# A helical minibinder against a GYD domain-containing protein

Target, a GYD domain-containing protein from Pseudonocardiaceae (possibly one domain of it): MAKFAIFFSYKPETWDRMMMKPGERTAAVRQLTESVGGSLESVYYMLGDRDGFVVFDVPDTSTAAAVSVAVTSTGAFSHLETRQLIAAEDLPSLLEKAASARESYRRPGD

Starting binder, 71 residues: SEIEREIRRLKRQIEEKIRRLEELNEQLEAAASSGSEDALEQIRRLFRQINEAWDQFNRLARRLAEALERQ

Folding the sequences together gives this model.
Amino acid sequence: MAKFAIFFSYKPETWDRMMMKPGERTAAVRQLTESVGGSLESVYYMLGDRDGFVVFDVPDTSTAAAVSVAVTSTGAFSHLETRQLIAAEDLPSLLEKAASARESYRRPGD
Amino acid sequence: SEIEREIRRLKRQIEEKIRRLEELNEQLEAAASSGSEDALEQIRRLFRQINEAWDQFNRLARRLAEALERQ
């Protein structure tokens, strides 16, 4: 599984409907991610320039892209932005050999 | 038909970006497991390239949605 986020803003004409029924949106997103073999981790609404973001897991990058296109194609959003995530606990193993080799090289005789 | 050609072009470009993202992720895995002296520098470059490819994908997906609304 790989982890992704989608940051979103609703179009003005959509915003009122979405804020009246936020539970329905979460259920729809969960069903979409599950239908492609993934899972919805979390949904947050934001105070700022964007309205919110979701965090989800899917098998691979092409699946994340398919989710992004499907959500974009609904026409409900003025902004949709997909980002690939690396969980903090996964970062050390990603960098393990590189970090170890670089530290040895940087300390010649200290 | 002009809009239909635009939609087909955008779909091809999106597919190309997806293939690029897959390739970059394979390179990231290889760099992370290589143990080479320049692996950290390679990983930093790949992080930037993956982020840029997602930026390009996001722009293409928006254009595709706009074109589909005109269809």

The site comprised a target helix running from Thr61 to Thr72, a strand carrying Glu81 to Gln84, and a helical patch around Leu94 and Ala98. The binder lay across it with two helices, the second supplying most of the contacts. All structures and binding effects described here were inferred by computation, and none was observed experimentally. Each round mutated the reference, meaning the best design up to that point.

## The strand and the rim of the site

Round 1 introduced p.Ser33Asn/p.Asn51Gly, and the modelled interface improved. Binder Ser33 had hydrogen-bonded to target Lys97 through its backbone, and Asn33 also bonded to that lysine. Binder position 51 kept its backbone bond to target Arg83, which requires no side chain, and binder Leu40 gained contact with target Leu95. Neither mutation could be credited alone; both entered the reference.

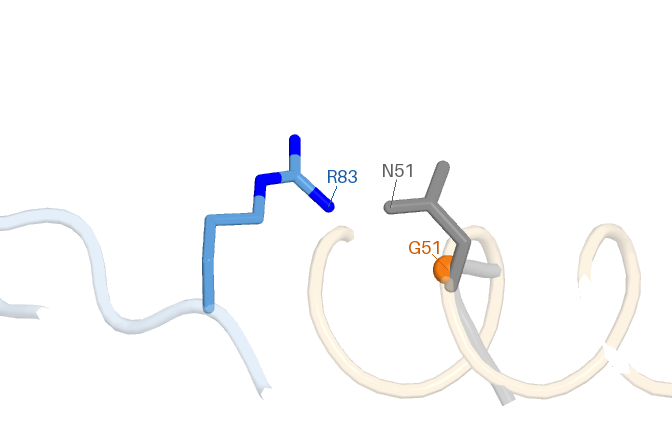
Binder p.Asn51Gly beside target Arg83, with the old side chain gray, the new residue orange and the target blue. Here and below, any dashes link polar atoms that lie close in one sampled model; some don't hold up in repeat predictions, and the text doesn't count them.

In round 2, p.Asn33Gly/p.Asn58Leu was predicted to weaken binding and was dropped. Binder Gly33 lost the bond to target Lys97. Leu58 lay against target Glu81 and Thr82 but, lacking an amide, could not replace asparagine's bond to the Thr82 backbone. Bonds to target Gln84 also disappeared, so lost polar pairing was a plausible cause.

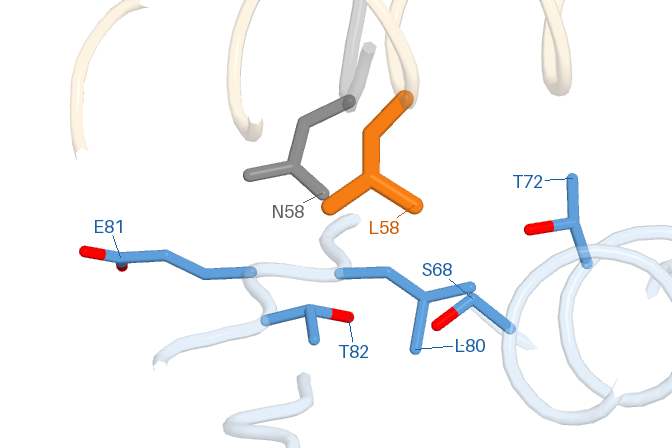
Binder p.Asn58Leu with target Leu80, Glu81 and Thr82.

Round 3, p.Ala65Ser, left predicted binding about the same and was not kept. Serine retained alanine's contact with target Thr72 and added a hydrogen bond to its backbone, perhaps only repaying the cost of removing water from the hydroxyl.

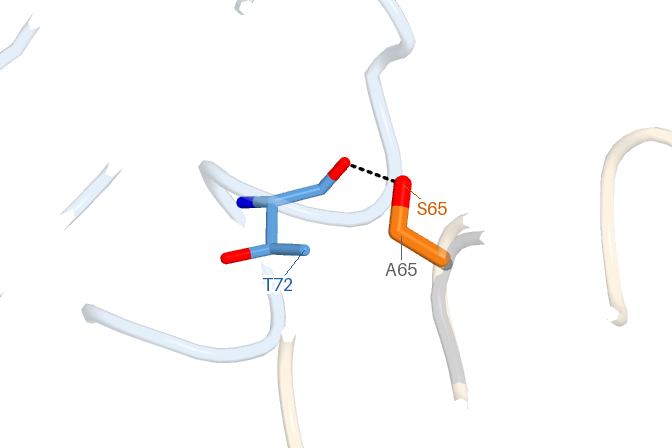
Binder p.Ala65Ser next to target Thr72.

With p.Ser36Ala in round 4, the modelled interface held level, and the reference stood. This binder loop serine had only grazed target Ala101, and alanine found no lasting partner, so little seemed at stake.

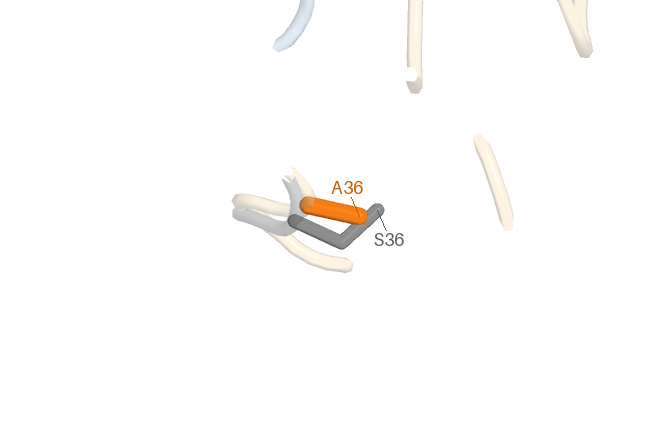
Binder p.Ser36Ala, with no target residue near enough to draw.

## Between the target's helix and strands

Round 5 combined p.Asn25Gly/p.Trp54His, and the modelled interface deteriorated sharply. Binder Asn25 had hydrogen-bonded to target Thr61 and Gln84. Trp54 had nestled among target Phe4, Thr61, Ala64, Ala65, Thr82 and Gln84, also bonding to the last. Afterwards the binder could not be placed reliably, leaving no new contacts to interpret. The pair was discarded.

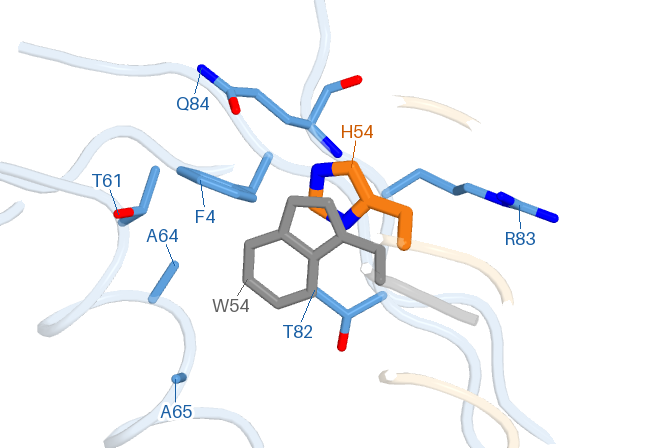
Binder p.Trp54His among target residues including Phe4, Thr61 and Gln84.

Round 6 tested p.Trp54Ser alone, which was predicted to weaken binding greatly and was rejected. Again the binder's position became uncertain, so replacing this tryptophan was enough to unsettle the model. Its broad indole ring probably anchored the complex by bridging the target's helix and strands, a span far beyond serine.

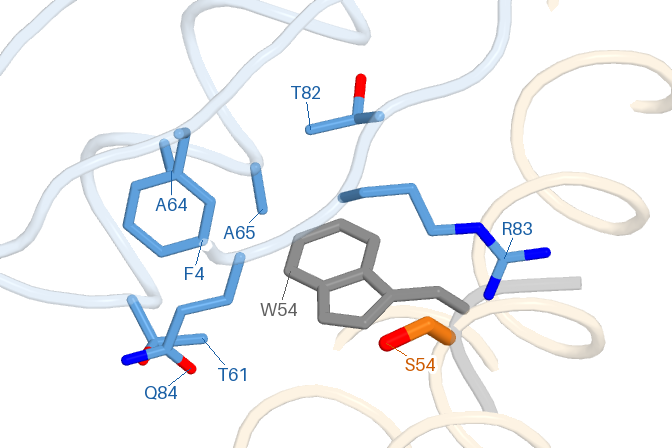
Binder p.Trp54Ser facing target Phe4, Ala65, Thr82 and Gln84.

The modelled interface deteriorated with p.Ile18Trp in round 7, so isoleucine stayed. From the binder's first helix, Ile18 had rested on target Ser62 and Ala65, whereas tryptophan kept only Ala65. The larger ring apparently fitted this helical surface less well.

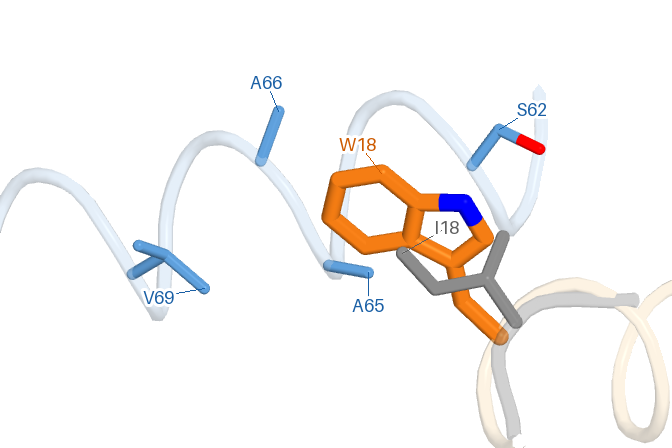
Binder p.Ile18Trp near target Ser62, Ala65, Ala66 and Val69.

## The Leu94 helix and the neighbouring strand

Round 8 brought p.Ala32Ser, which was predicted to strengthen binding and joined the reference. Binder Ala32 had leaned on target Leu94; serine hydrogen-bonded to that residue's backbone. A small donor seemed to suit this spot, even though binder Leu40 lost contact with target Leu95.

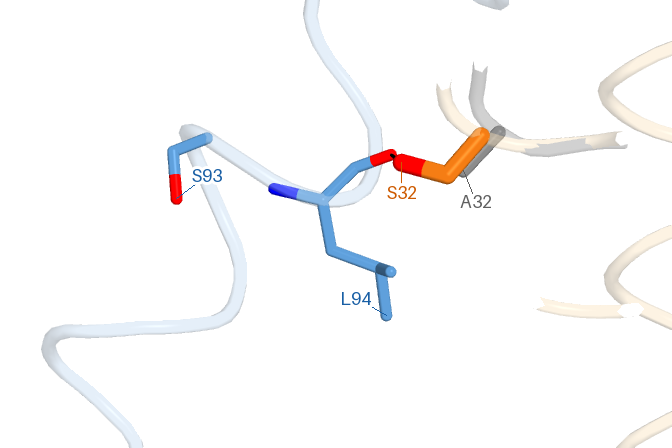
Binder p.Ala32Ser beside target Ser93 and Leu94.

Under p.Ser36Glu/p.Asn58His in round 9, the modelled interface deteriorated severely, and neither was retained. Binder Glu36 had no stable partner. His58 touched target Leu80, Glu81 and Thr82 and bonded to Thr82, but asparagine's bond to the backbone was gone. The bonds from binder Asn25 to target Gln84 and binder Ser32 to target Leu94 also vanished. The bulkier ring may have shifted the binder, although the added charge could have contributed.

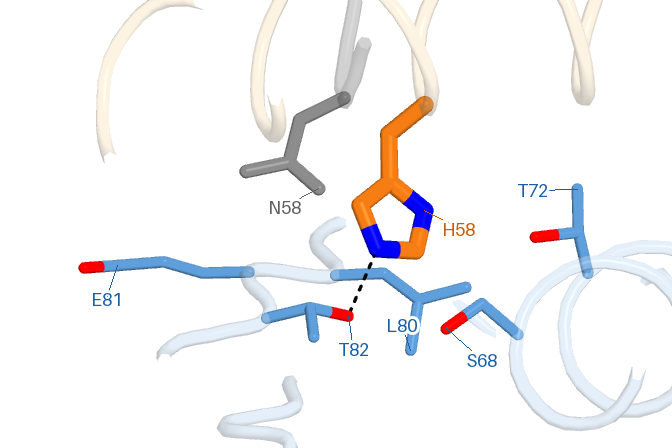
Binder p.Asn58His against target Leu80, Glu81 and Thr82.

Round 10, p.Glu37Phe/p.Phe47Met, made no clear difference to predicted binding and was set aside. Binder loop residue 37 met target Tyr105 either way. Met47 kept contact with target Ile86 but lost Leu94, suggesting that another hydrophobic residue could serve, unless the two mutations offset each other.

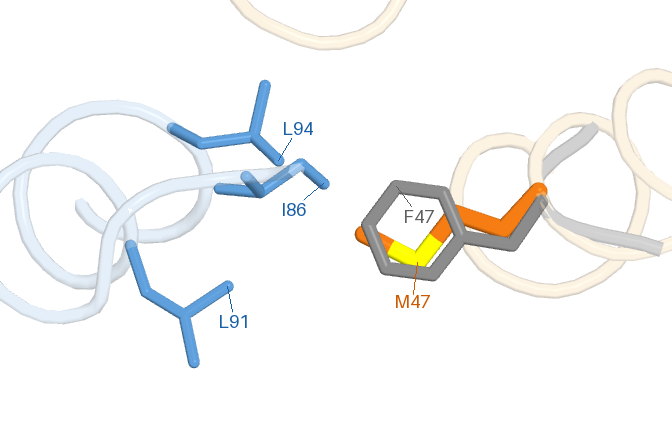
Binder p.Phe47Met with target Ile86, Leu91 and Leu94.

Round 11 paired p.Asn25Ser/p.Glu37Trp; predicted binding was essentially unchanged, and the reference stayed. Binder Trp37 still lay on target Tyr105. The shorter Ser25 gave up the bonds to target Thr61 and Gln84, and binder Ile50 and Trp54 also parted from Gln84. The contacts did not explain why these losses were tolerated.

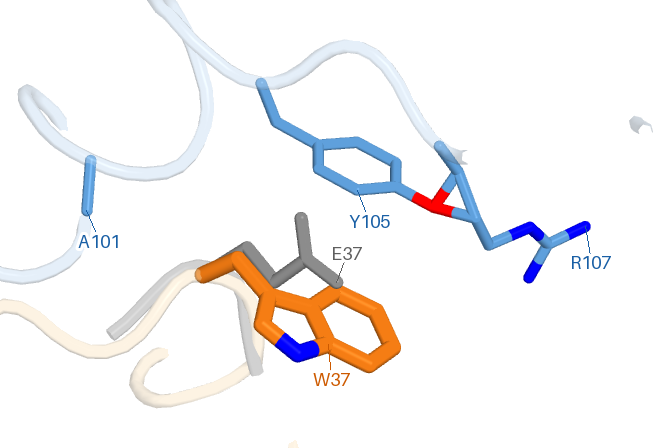
Binder p.Glu37Trp near target Ala101, Tyr105 and Arg107.

In round 12, p.Glu41Asp was neutral for the modelled interface and was not adopted. Neither acid engaged the target consistently from this position on the binder's second helix.

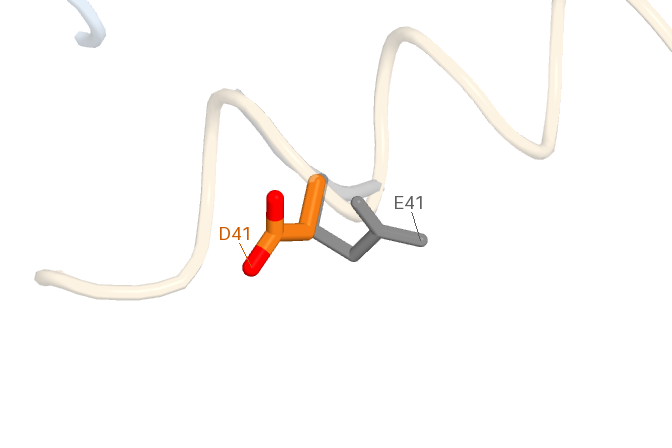
Binder p.Glu41Asp, with no target residue within drawing range.

Predicted binding also held steady with p.Glu37Gly in round 13, leaving the reference intact. Binder Glu37 had rested on target Tyr105, while glycine merely brushed it and Arg102. That loop contact therefore seemed to contribute little.

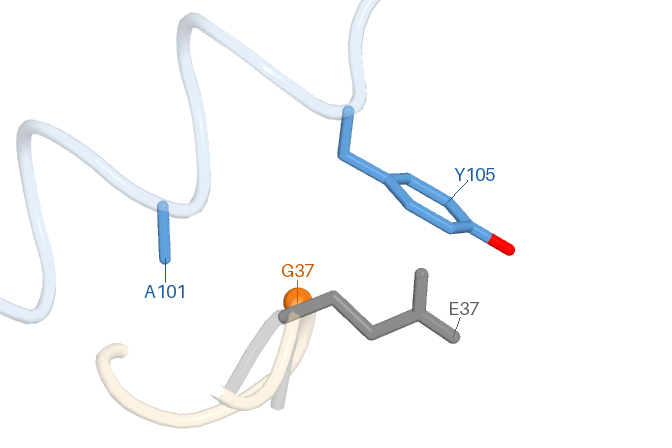
Binder p.Glu37Gly beside target Ala101 and Tyr105.

Round 14, p.Asn33Met/p.Ala39Ile, was predicted to weaken binding substantially and was abandoned. Binder Asn33 by then only skimmed target Lys97, and methionine scarcely reached target Ala101. Ile39 kept alanine's contact with target Ala98 and added Arg102, but binder Ser32, Glu37 and Leu40 lost their respective holds on target Leu94, Tyr105 and Ala98. The branched isoleucine may have wedged the surfaces apart, though it was not tested alone.

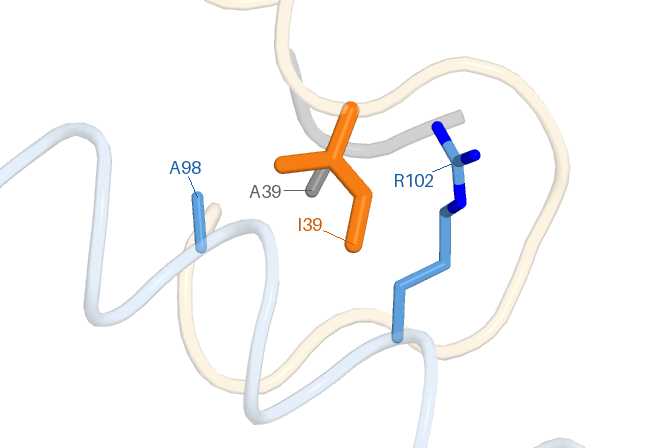
Binder p.Ala39Ile facing target Ala98 and Arg102.

## Along the strand, from His79 to Gln84

Round 15 applied p.Glu41Asp/p.Arg62Met, and the modelled interface improved, so both were carried forward. Binder Arg62 had no persistent contact in the reference, whereas methionine settled against target His79 and Leu80. Asp41 made only glancing contact with target Arg102. Because that mutation had been neutral alone, methionine's flexible, nonpolar side chain was the likely source of the gain.

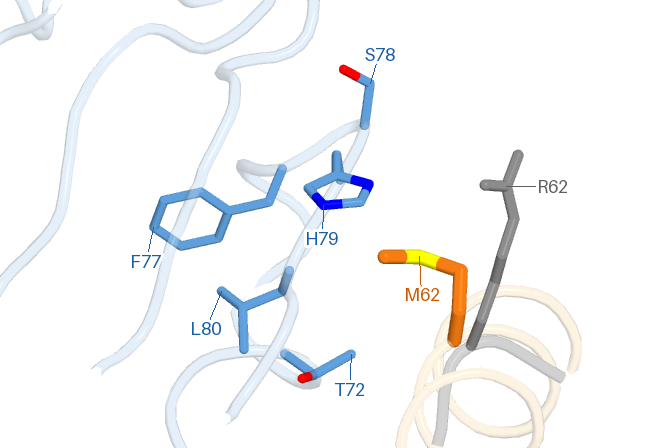
Binder p.Arg62Met alongside target Ser78, His79 and Leu80.

In round 16, p.Asn25His was predicted to weaken binding, and asparagine remained. Histidine lost the bonds to target Thr61 and Gln84, and binder Trp54 disengaged from Gln84. Similar losses had been tolerated in the Ser25 variant, so the ring's bulk may have mattered too.

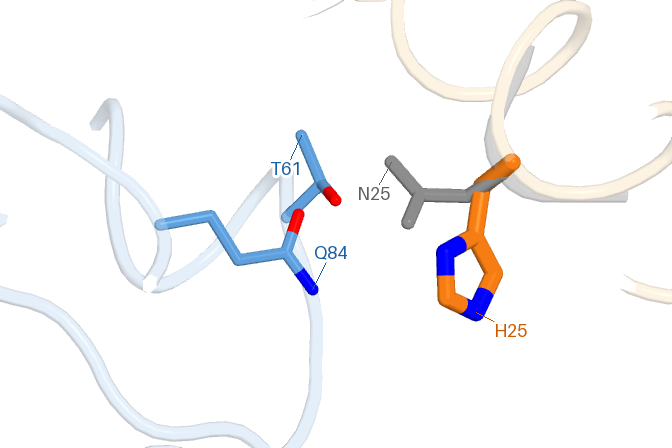
Binder p.Asn25His with target Thr61 and Gln84.

Round 17, p.Glu69Gln, had no appreciable effect on predicted binding and was left out. The salt bridge to target Lys11 gave way to faint contacts with target Lys11, Ser73 and Gly75, suggesting that this peripheral charge pair was dispensable.

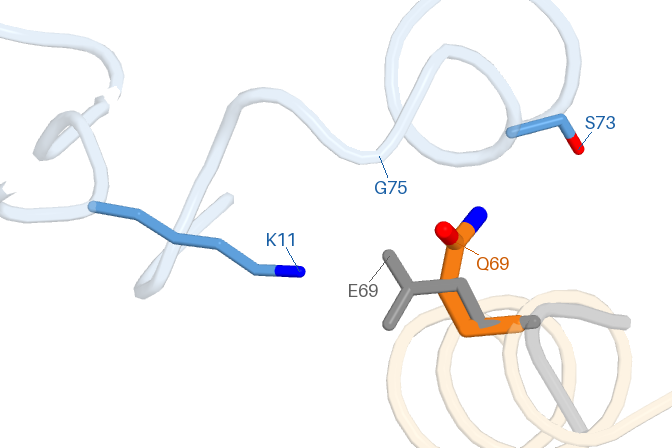
Binder p.Glu69Gln near target Lys11, Ser73 and Gly75.

With p.Asn25Asp/p.Gly51Asn in round 18, the modelled interface deteriorated, and the reference was retained. Binder Asp25 bonded to target Thr61 but not Gln84, possibly because a carboxylate lacks the amide's donor, and binder Trp54 again lost Gln84. Restored Asn51 kept its backbone bond to target Arg83. Either mutation could have been responsible.

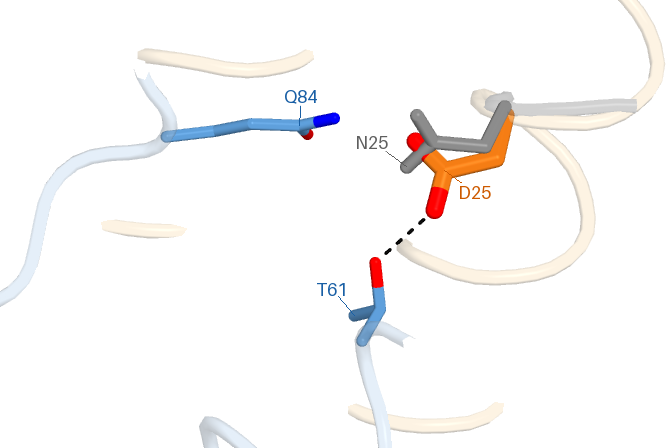
Binder p.Asn25Asp beside target Thr61 and Gln84.

## The interface as a whole

The best design carried p.Ala32Ser/p.Ser33Asn/p.Glu41Asp/p.Asn51Gly/p.Arg62Met. Its interface was modelled with confidence and was greatly improved over the start.

Final sequence: SEIEREIRRLKRQIEEKIRRLEELNEQLEAASNSGSEDALDQIRRLFRQIGEAWDQFNRLAMRLAEALERQ

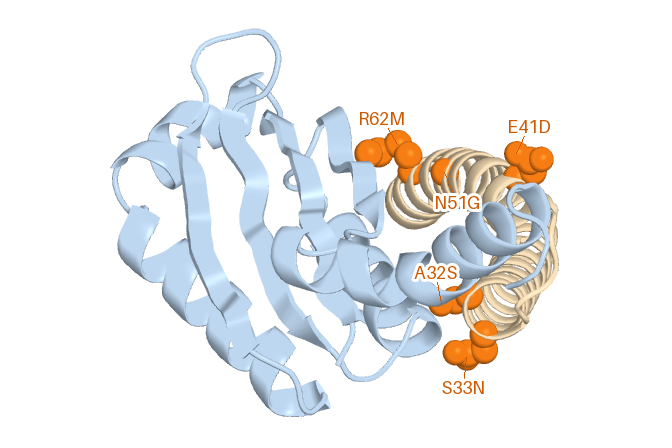
The final complex, with the target pale blue, the binder pale orange and side chains differing from the start as orange spheres.

The predictions favored a binder anchored by Trp54 between the target's helix and strands, with Asn25 bonding to target Thr61 and Gln84 and Asn58 to the backbone of target Thr82. They also favored isoleucine at binder position 18, a small hydroxyl at 32 and, probably, a flexible hydrophobic side chain at 62. Binder Asn33 and Gly51 were supported as a pair. Binder Leu21, Ile43 and Phe57 supplied nonpolar contacts but were never varied, while positions 37, 41, 65 and 69 tolerated the substitutions tried.

The predictions argued most strongly against shrinking binder Trp54, and also against tryptophan at 18 and histidine at 25. Larger residues at 39 and 58 were disfavored as well, though only in paired mutations. Across these models, a new contact was no guarantee of improvement, particularly when existing hydrogen bonds were lost with it.